# Fitting a nanobody to an acidic, partly hydrophobic site on an archaeal thioredoxin family protein

When hydrophobic side chains sit among carboxylates, a binder has to cover the greasy surface without stranding the neighbouring charges. That was the problem posed by this site on a thioredoxin family protein from Candidatus Lokiarchaeota archaeon. All structures and effects on binding were computed with a model rather than measured.

Target: MVLILIKDDPENICAKCCKTIQVIDRMMEEIAEFKDKVEIIYKDTSSKENNGKYRNLERPVVIINDGVFSEGHVPIIKKLSRELFTILKKS

Starting nanobody: QVQLQESGGGLVQAGGSLRLSCAASGSTVSDLMMGWYRQAPGKQRELVAVIILRYISYADSVKGRFTISRDNAKNTVYLQMDSLRPEDTAVYYCNAKERDSPGIQYWGQGTQVTVSS

Predicted structure:
């Protein structure tokens, strides 16, 4: 499960958050192995996740299975996909 | 160059449902930041819902009652409105923004939704 915490007001969605949405979508479309094995979940500023234990991290925040992968920048897809492949090989 | 046409508005009793449609031409809806806004008389236009690829977000006032969706084959975005309340009465507008140039946006003409008690 990949949980992505973003800061949104849809009239003012942050550029890094918007780009993160785009690069994650491309990763999911291009890597067929992820289609039925990787779940992408977005949470906005009103969510428990955004207001809970991750509330002080800089958005966007990418979380893989309760572990913070990145914060405050667009995730590096080469590194993200490599980490996901590692997890999937052990399942 | 992008044109948006809303439909599906009307008069409905409180507790009822409506589905709004926004048909787009001149661009593919999956390439755009698509959204629904509404404006009640004497109020500012407010965001209702947005869809960007796999990302969906709702205004707090409609969460759990409204659902935004996209049909790429029909190049259409929907707003399913359930459990309607009189305070949902407004003109509903479809909006599209270019992802790489979000200052470039397009608006539909609006469709009236009236919820009677």
């Amino acid at each position: 499960m990949v949980l992505i915490l973003i800061k949104d007001d849809p009239e003012n969605i942050c550029a890094k958050c918007c780009k993160t949405i785009q690069v994650i979508d491309r990763m999911m479309e291009e890597i067929a192995e992820f289609k039925d094995k990787v779940e992408i979940i977005y949470k906005d500023t009103s969510s428990k996740e955004n207001n809970g234990k991750y509330r002080n991290l800089e958005r966007p925040v990418v979380i893989i299975n309760d572990g913070v992968f990145s914060e405050g920048h667009v995730p590096i897809i080469k590194k993200l996909s490599r980490e996901l492949f590692t997890i999937l090989k052990k399942s | 160059q992008v044109q948006l046409q809303e439909s599906g508005g009307g008069l409905v009793q409180a507790g009822g449902s409506l589905r709004l449609s926004c048909a787009a031409s001149g661009s593919t809806v999956s390439d755009l930041m698509m959204g629904w806004y509404r404006q009640a008389p004497g109020k500012q236009r407010e965001l209702v819902a947005v869809i960007i690829l796999r990302y969906i977000s709702y205004a707090d006032s409609v969460k759990g009652r409204f659902t935004i969706s996209r049909d790429n084959a029909k190049n259409t975005v929907y707003l399913q409105m359930d459990s309607l309340r009189p305070e949902d009465t407004a003109v509903y507008y479809c909006n599209a923004k270019e992802r790489d140039s979000p200052g470039i946006q397009y608006w539909g003409q609006g469709t009236q939704v009236t919820v009677s008690s």

Numbering is sequential along each chain and follows no antibody scheme.

At the start, the binder's CDR2 made most of the contacts. Its I52, L53 and Y55 gathered around target I21, its R54 paired with target D25 and E29, and its S57 hydrogen-bonded to target D44. Framework residues and R99 in CDR3 supplied the rest. Every mutation below was made in the binder, on the incumbent, meaning the best design up to that point.

## 1. Y55P and S57Y

Together, Y55P and S57Y in CDR2 made the nanobody much less likely to bind, by the model. Y55 had lain against target I6, I21 and Y42, and S57 had bonded to target D44, but the variant could not be placed reliably. Proline may have distorted the loop, or the new tyrosine may have crowded it.

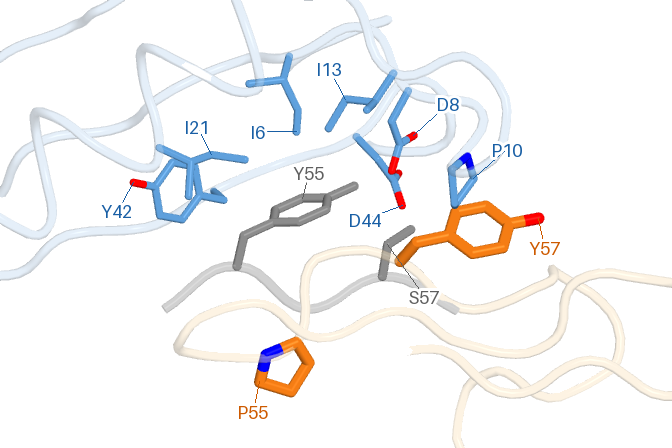
Y55P and S57Y laid onto the earlier pose near target I6, I21, Y42 and D44, with old side chains gray, new ones orange and target residues blue. Here and below, any dashes link polar atoms that lie close in one sampled model; the text follows the consensus of the predictions, so the two can differ.

## 2. I52M

With I52M in CDR2, the model found binding more likely. Isoleucine had touched only target I21, whereas methionine also reached C18. Its longer, unbranched chain probably followed the helix surface better. Although framework Y37 lost contact with target E11, this variant became the incumbent.

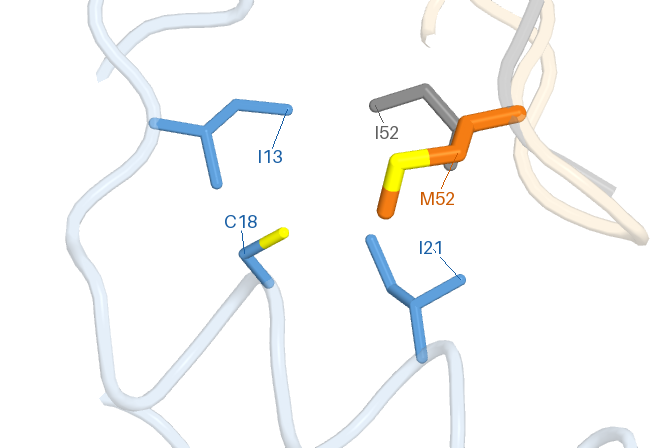
I52M beside target I13, C18 and I21.

## 3. V50W

V50W in CDR2 lowered the modelled likelihood of binding. Valine had only grazed target P10, while tryptophan rested on P10 and D8 and hydrogen-bonded to the latter. Binder Y37 also gained a hydrogen bond to target E11, but binder R99 left target C18. The gains may have come at the expense of the fit along the helix.

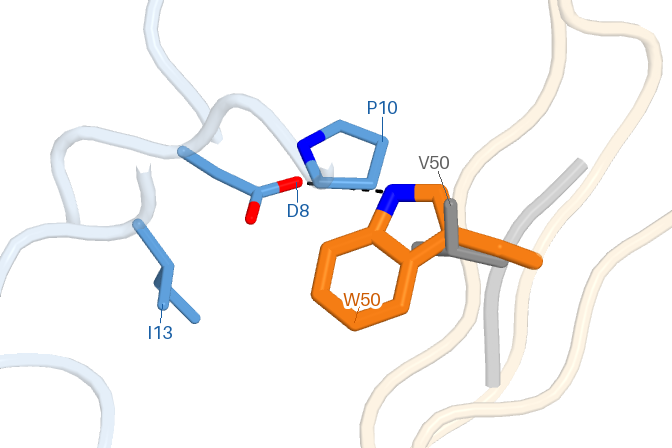
V50W beside target D8, P10 and I13.

## 4. L53R and S57D

The variant carrying L53R and S57D was far less likely to bind, according to the model. L53 had covered target I21, Q22 and D25, and S57 had bonded to target D44. No dependable pose remained. Either new charge could have been responsible, since one replaced a hydrophobic contact and the other faced an acid.

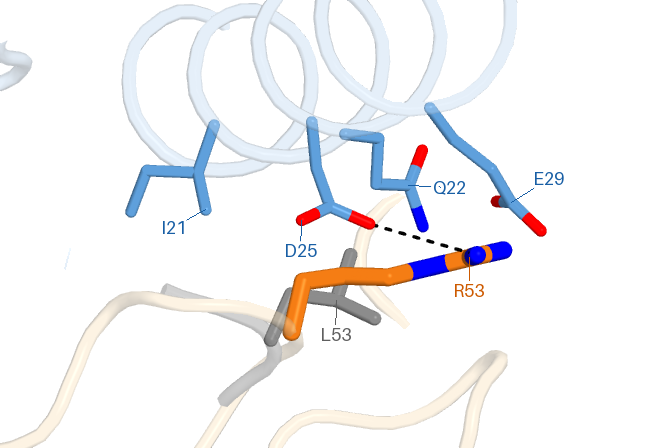
L53R near target I21, Q22, D25 and E29.

## 5. R54E

R54E in CDR2 sharply reduced the predicted chance of binding. Arginine had formed salt bridges with target D25 and E29 while leaning on M28. With glutamate the model found no convincing arrangement, plausibly because attraction to those acids had become repulsion.

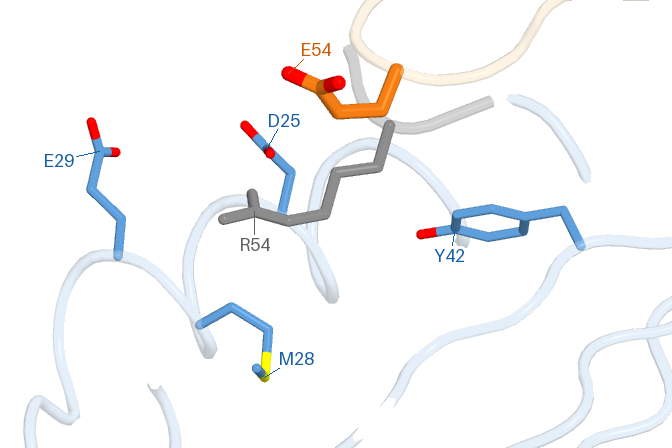
R54E near target D25, M28 and E29.

## 6. R54K and Y55W

The model judged R54K with Y55W much less likely to bind. Lysine kept the salt bridge to target D25 but lost E29 and M28. Tryptophan retained the tyrosine's contacts with target I13, I21 and Y42 and added I6 and D8, while binder R99 lost target C18. The contacts cast suspicion on lysine, whose amine spans less than a guanidinium group, but neither mutation was tested alone.

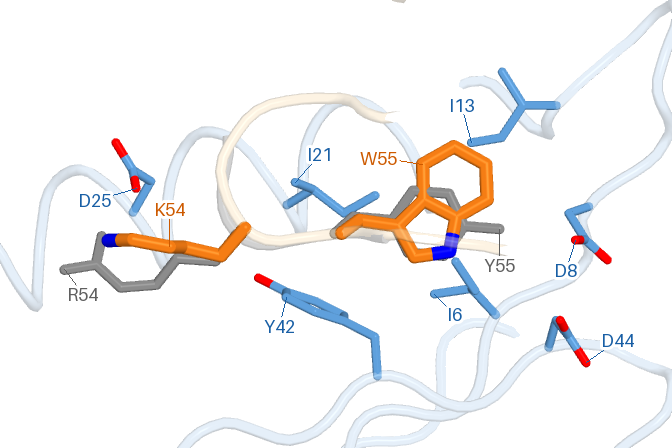
R54K and Y55W among target I6, I13, I21, D25 and Y42.

## 7. Y55W and R99F

Combining Y55W with R99F gave a variant more likely to bind, by the model. W55 added target I6 to the tyrosine's I13, I21 and Y42. In CDR3, F99 kept the arginine's contact with target Q22 but not C18. Target Q22 also gained packing from binder M52 and a hydrogen bond from binder D100.

The larger indole may have filled the hydrophobic patch better, although the credit could not be divided between the mutations. The result also suggested that lysine had been the trouble in variant 6. Both mutations entered the incumbent alongside I52M.

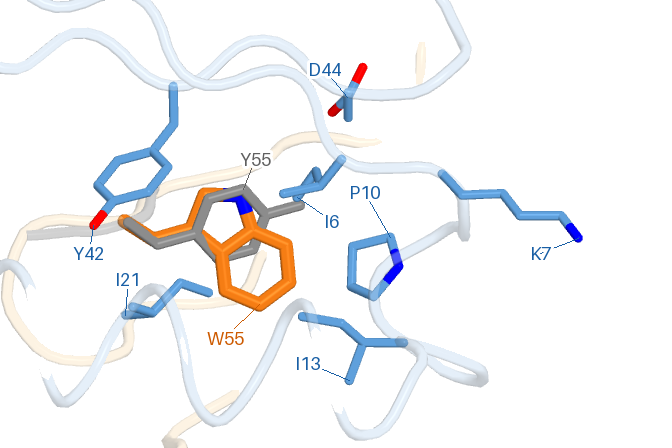
Y55W among target I6, I13, I21 and Y42.

## 8. V50W and G103S

Binding became less likely in the model with V50W and G103S. Valine had no stable target contact in this incumbent. Tryptophan reached target P10, as did binder M33, but binder M52 lost target Q22. Position 103 in CDR3 made no lasting contact with either residue in place.

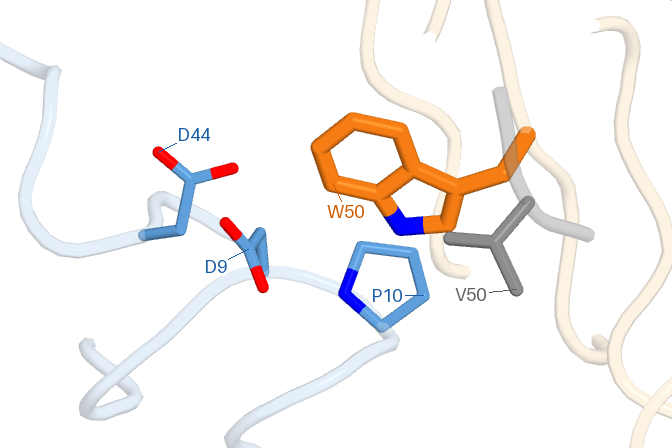
V50W near target D9, P10 and D44.

## 9. V50W

On its own, V50W left the nanobody less likely to bind than the incumbent, by the model. W50 again met target P10 and binder W55 picked up target D9, while binder M52 again lost target Q22. G103S was therefore not needed for a setback.

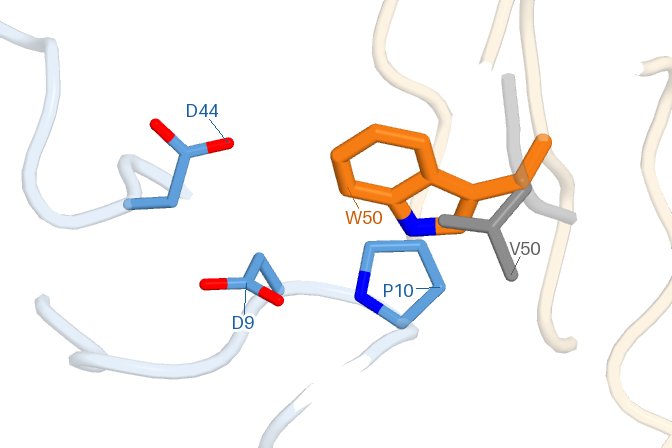
V50W as a single mutation, with target D9, P10 and D44.

## 10. S57D

S57D reduced the predicted likelihood of binding. The serine's hydrogen bond to target D44 gave way to a carboxylate close to target D8 and D44. A hydroxyl can donate a hydrogen bond to an acid and an ionized aspartate cannot, so repulsion had probably replaced a useful bond.

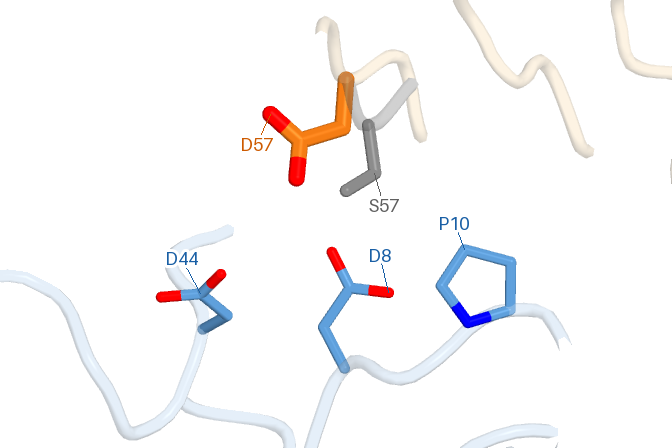
S57D beside target D8, P10 and D44.

## 11. D31S

After D31S in CDR1, the model considered binding about as likely as before. Neither side chain consistently touched the target, which presumably explained why removing the charge mattered so little. The incumbent kept D31.

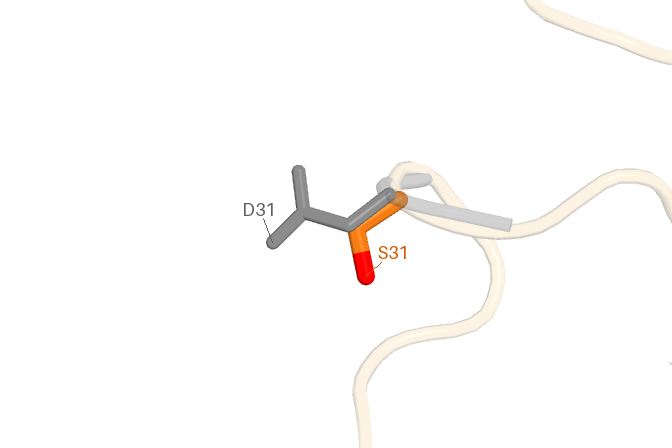
D31S, with no target residue close enough to draw.

## 12. T28S and V50W

Pairing T28S with V50W made predicted binding less likely. Position 28 in CDR1 had no regular partner before or after. W50 gained target D8 and P10, but binder M52 and D100 both let go of target Q22. Every V50W variant had now lost a helix contact, suggesting that the bulky ring nudged the nanobody out of position.

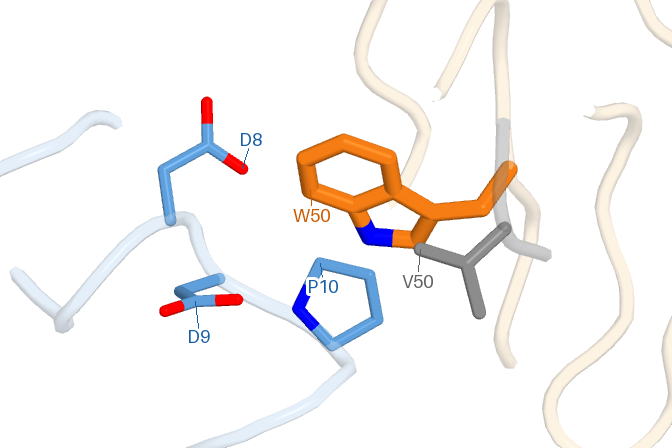
V50W beside target D8, D9 and P10.

## 13. T28S and D31S

T28S and D31S together left the modelled chance of binding essentially unchanged. Neither CDR1 position engaged the target steadily, with the old or the new side chain. Neither mutation was carried forward.

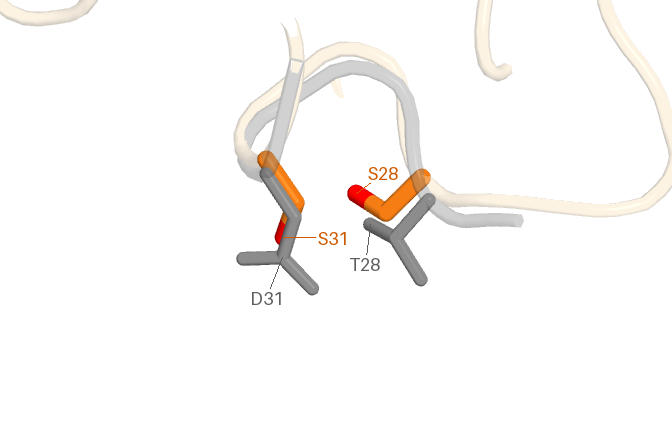
T28S and D31S, with no target residue within drawing distance.

## 14. F99S

By the model, the F99S variant was far less likely to bind. Phenylalanine had rested on target Q22, whereas serine only brushed C18 and Q22. Binder S57 also lost its hydrogen bond to target D44, so a large side chain in CDR3 may have braced the wider interface.

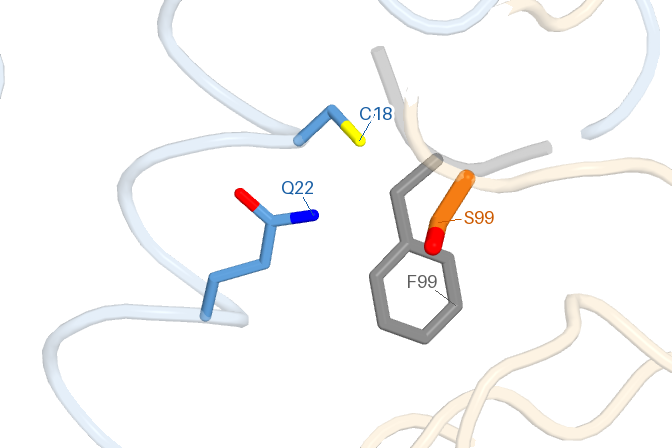
F99S beside target C18 and Q22.

## 15. R54F and S57Y

The predicted likelihood of binding fell steeply with R54F and S57Y. The mutations removed the arginine that bridged target D25 and E29 and the serine that bonded to target D44, and no trustworthy pose emerged. Lost charge and added bulk were both plausible causes.

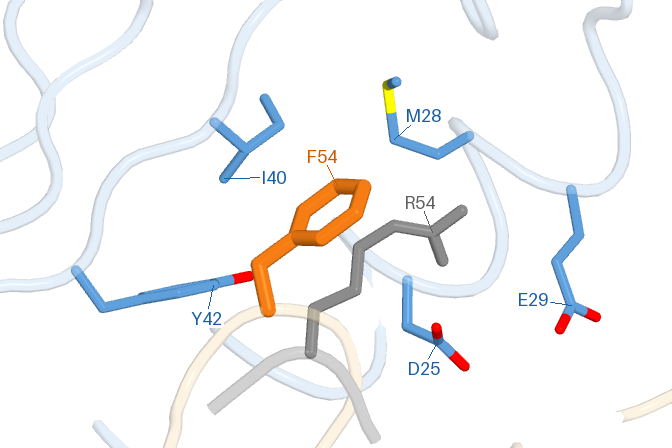
R54F near target D25, M28, E29 and Y42.

## 16. R54H

R54H made binding much less likely in the model. Histidine hydrogen-bonded to target D25, but the salt bridges and the contact with target M28 were gone. Being shorter and mostly neutral, it apparently could not serve both acids.

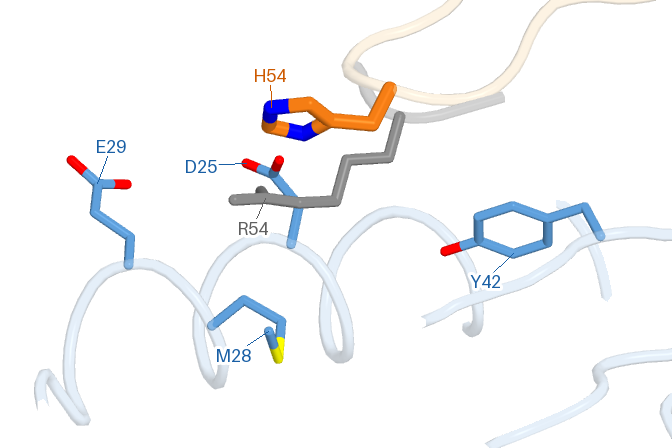
R54H near target D25, M28 and E29.

## 17. L53R

The model rated L53R alone far less likely to bind. Arginine still touched target I21 and D25 and even formed a salt bridge with D25, against which binder R54 now also packed. However, binder positions 52, 53 and 100 all lost target Q22. Another charge aimed at an already paired acid seemed a poor trade for leucine's fit.

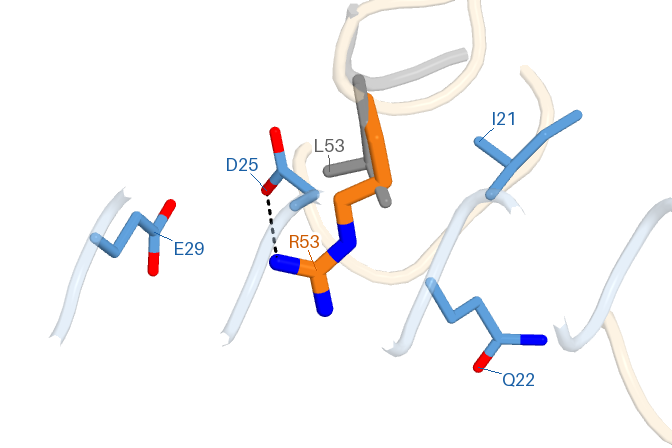
L53R beside target I21, Q22, D25 and E29.

## 18. K97D

With K97D in CDR3, predicted binding became much less likely. Lysine had only skimmed target P10 and E11, yet the variant had no reliable placement. Such light contacts did not explain the size of the loss, though reversing a charge near an acidic loop may have contributed.

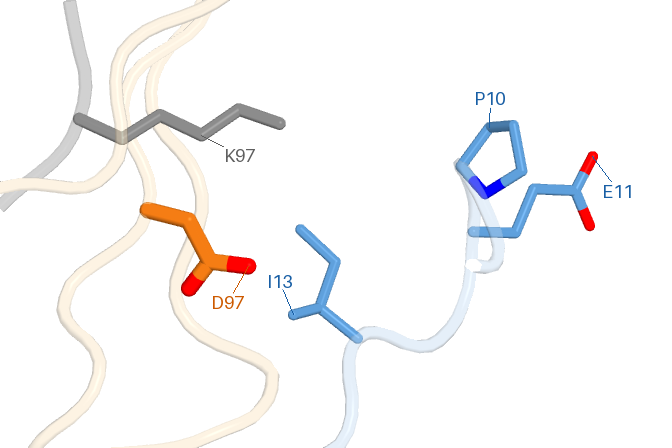
K97D near target P10, E11 and I13.

## 19. M52L and R54Y

M52L with R54Y produced a variant far less likely to bind, by the model. Methionine had spanned target C18, I21 and Q22, and arginine had held target D25, M28 and E29. The model could not settle on a pose. Losing arginine fitted the earlier setbacks at position 54, but leucine's share stayed unknown.

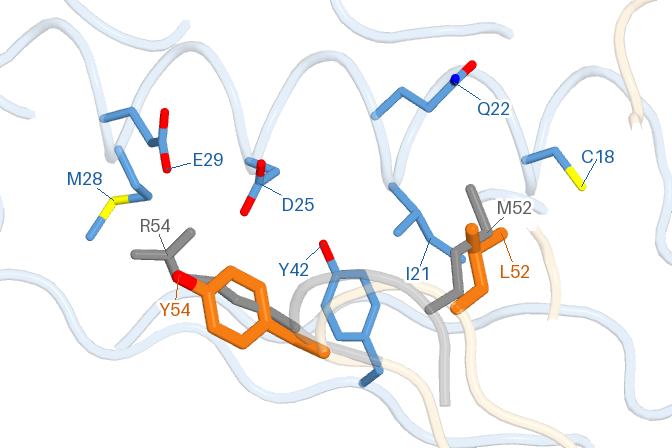
M52L and R54Y near target C18, I21, Q22, D25 and E29.

## The resulting design

The best design was variant 7, carrying I52M, Y55W and R99F. By the model it was far more likely to bind than the starting nanobody, with moderate confidence in the predicted interface.

Final nanobody: QVQLQESGGGLVQAGGSLRLSCAASGSTVSDLMMGWYRQAPGKQRELVAVIMLRWISYADSVKGRFTISRDNAKNTVYLQMDSLRPEDTAVYYCNAKEFDSPGIQYWGQGTQVTVSS

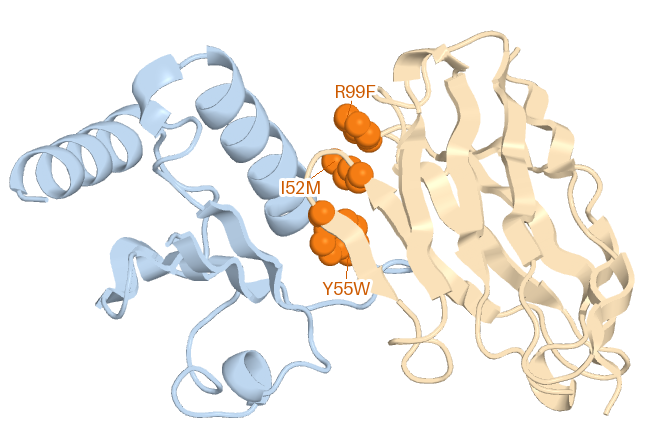
The whole final complex, with the target pale blue, the binder pale orange and side chains that differ from the start as orange spheres.

## What this target wanted from a binder

The predictions favored a hydrophobic CDR2 cluster around target I21, with flexible M52 and aliphatic L53 along the helix and aromatic W55 against target I6, I13 and Y42. In CDR3 they preferred bulky F99 to serine beside target Q22, to which binder D100 also hydrogen-bonded. The advantage of W55 and F99 over the starting residues was shown only as a pair.

For the acids, the predictions favored binder R54 across target D25 and E29, and a small hydrogen-bond donor, binder S57, at target D44. They disfavored every variant that replaced R54, even with lysine, as well as acids at binder positions 57 or 97, arginine at 53 and tryptophan at 50. Those last two made new contacts but gave up others along the target helix, which appeared to matter more.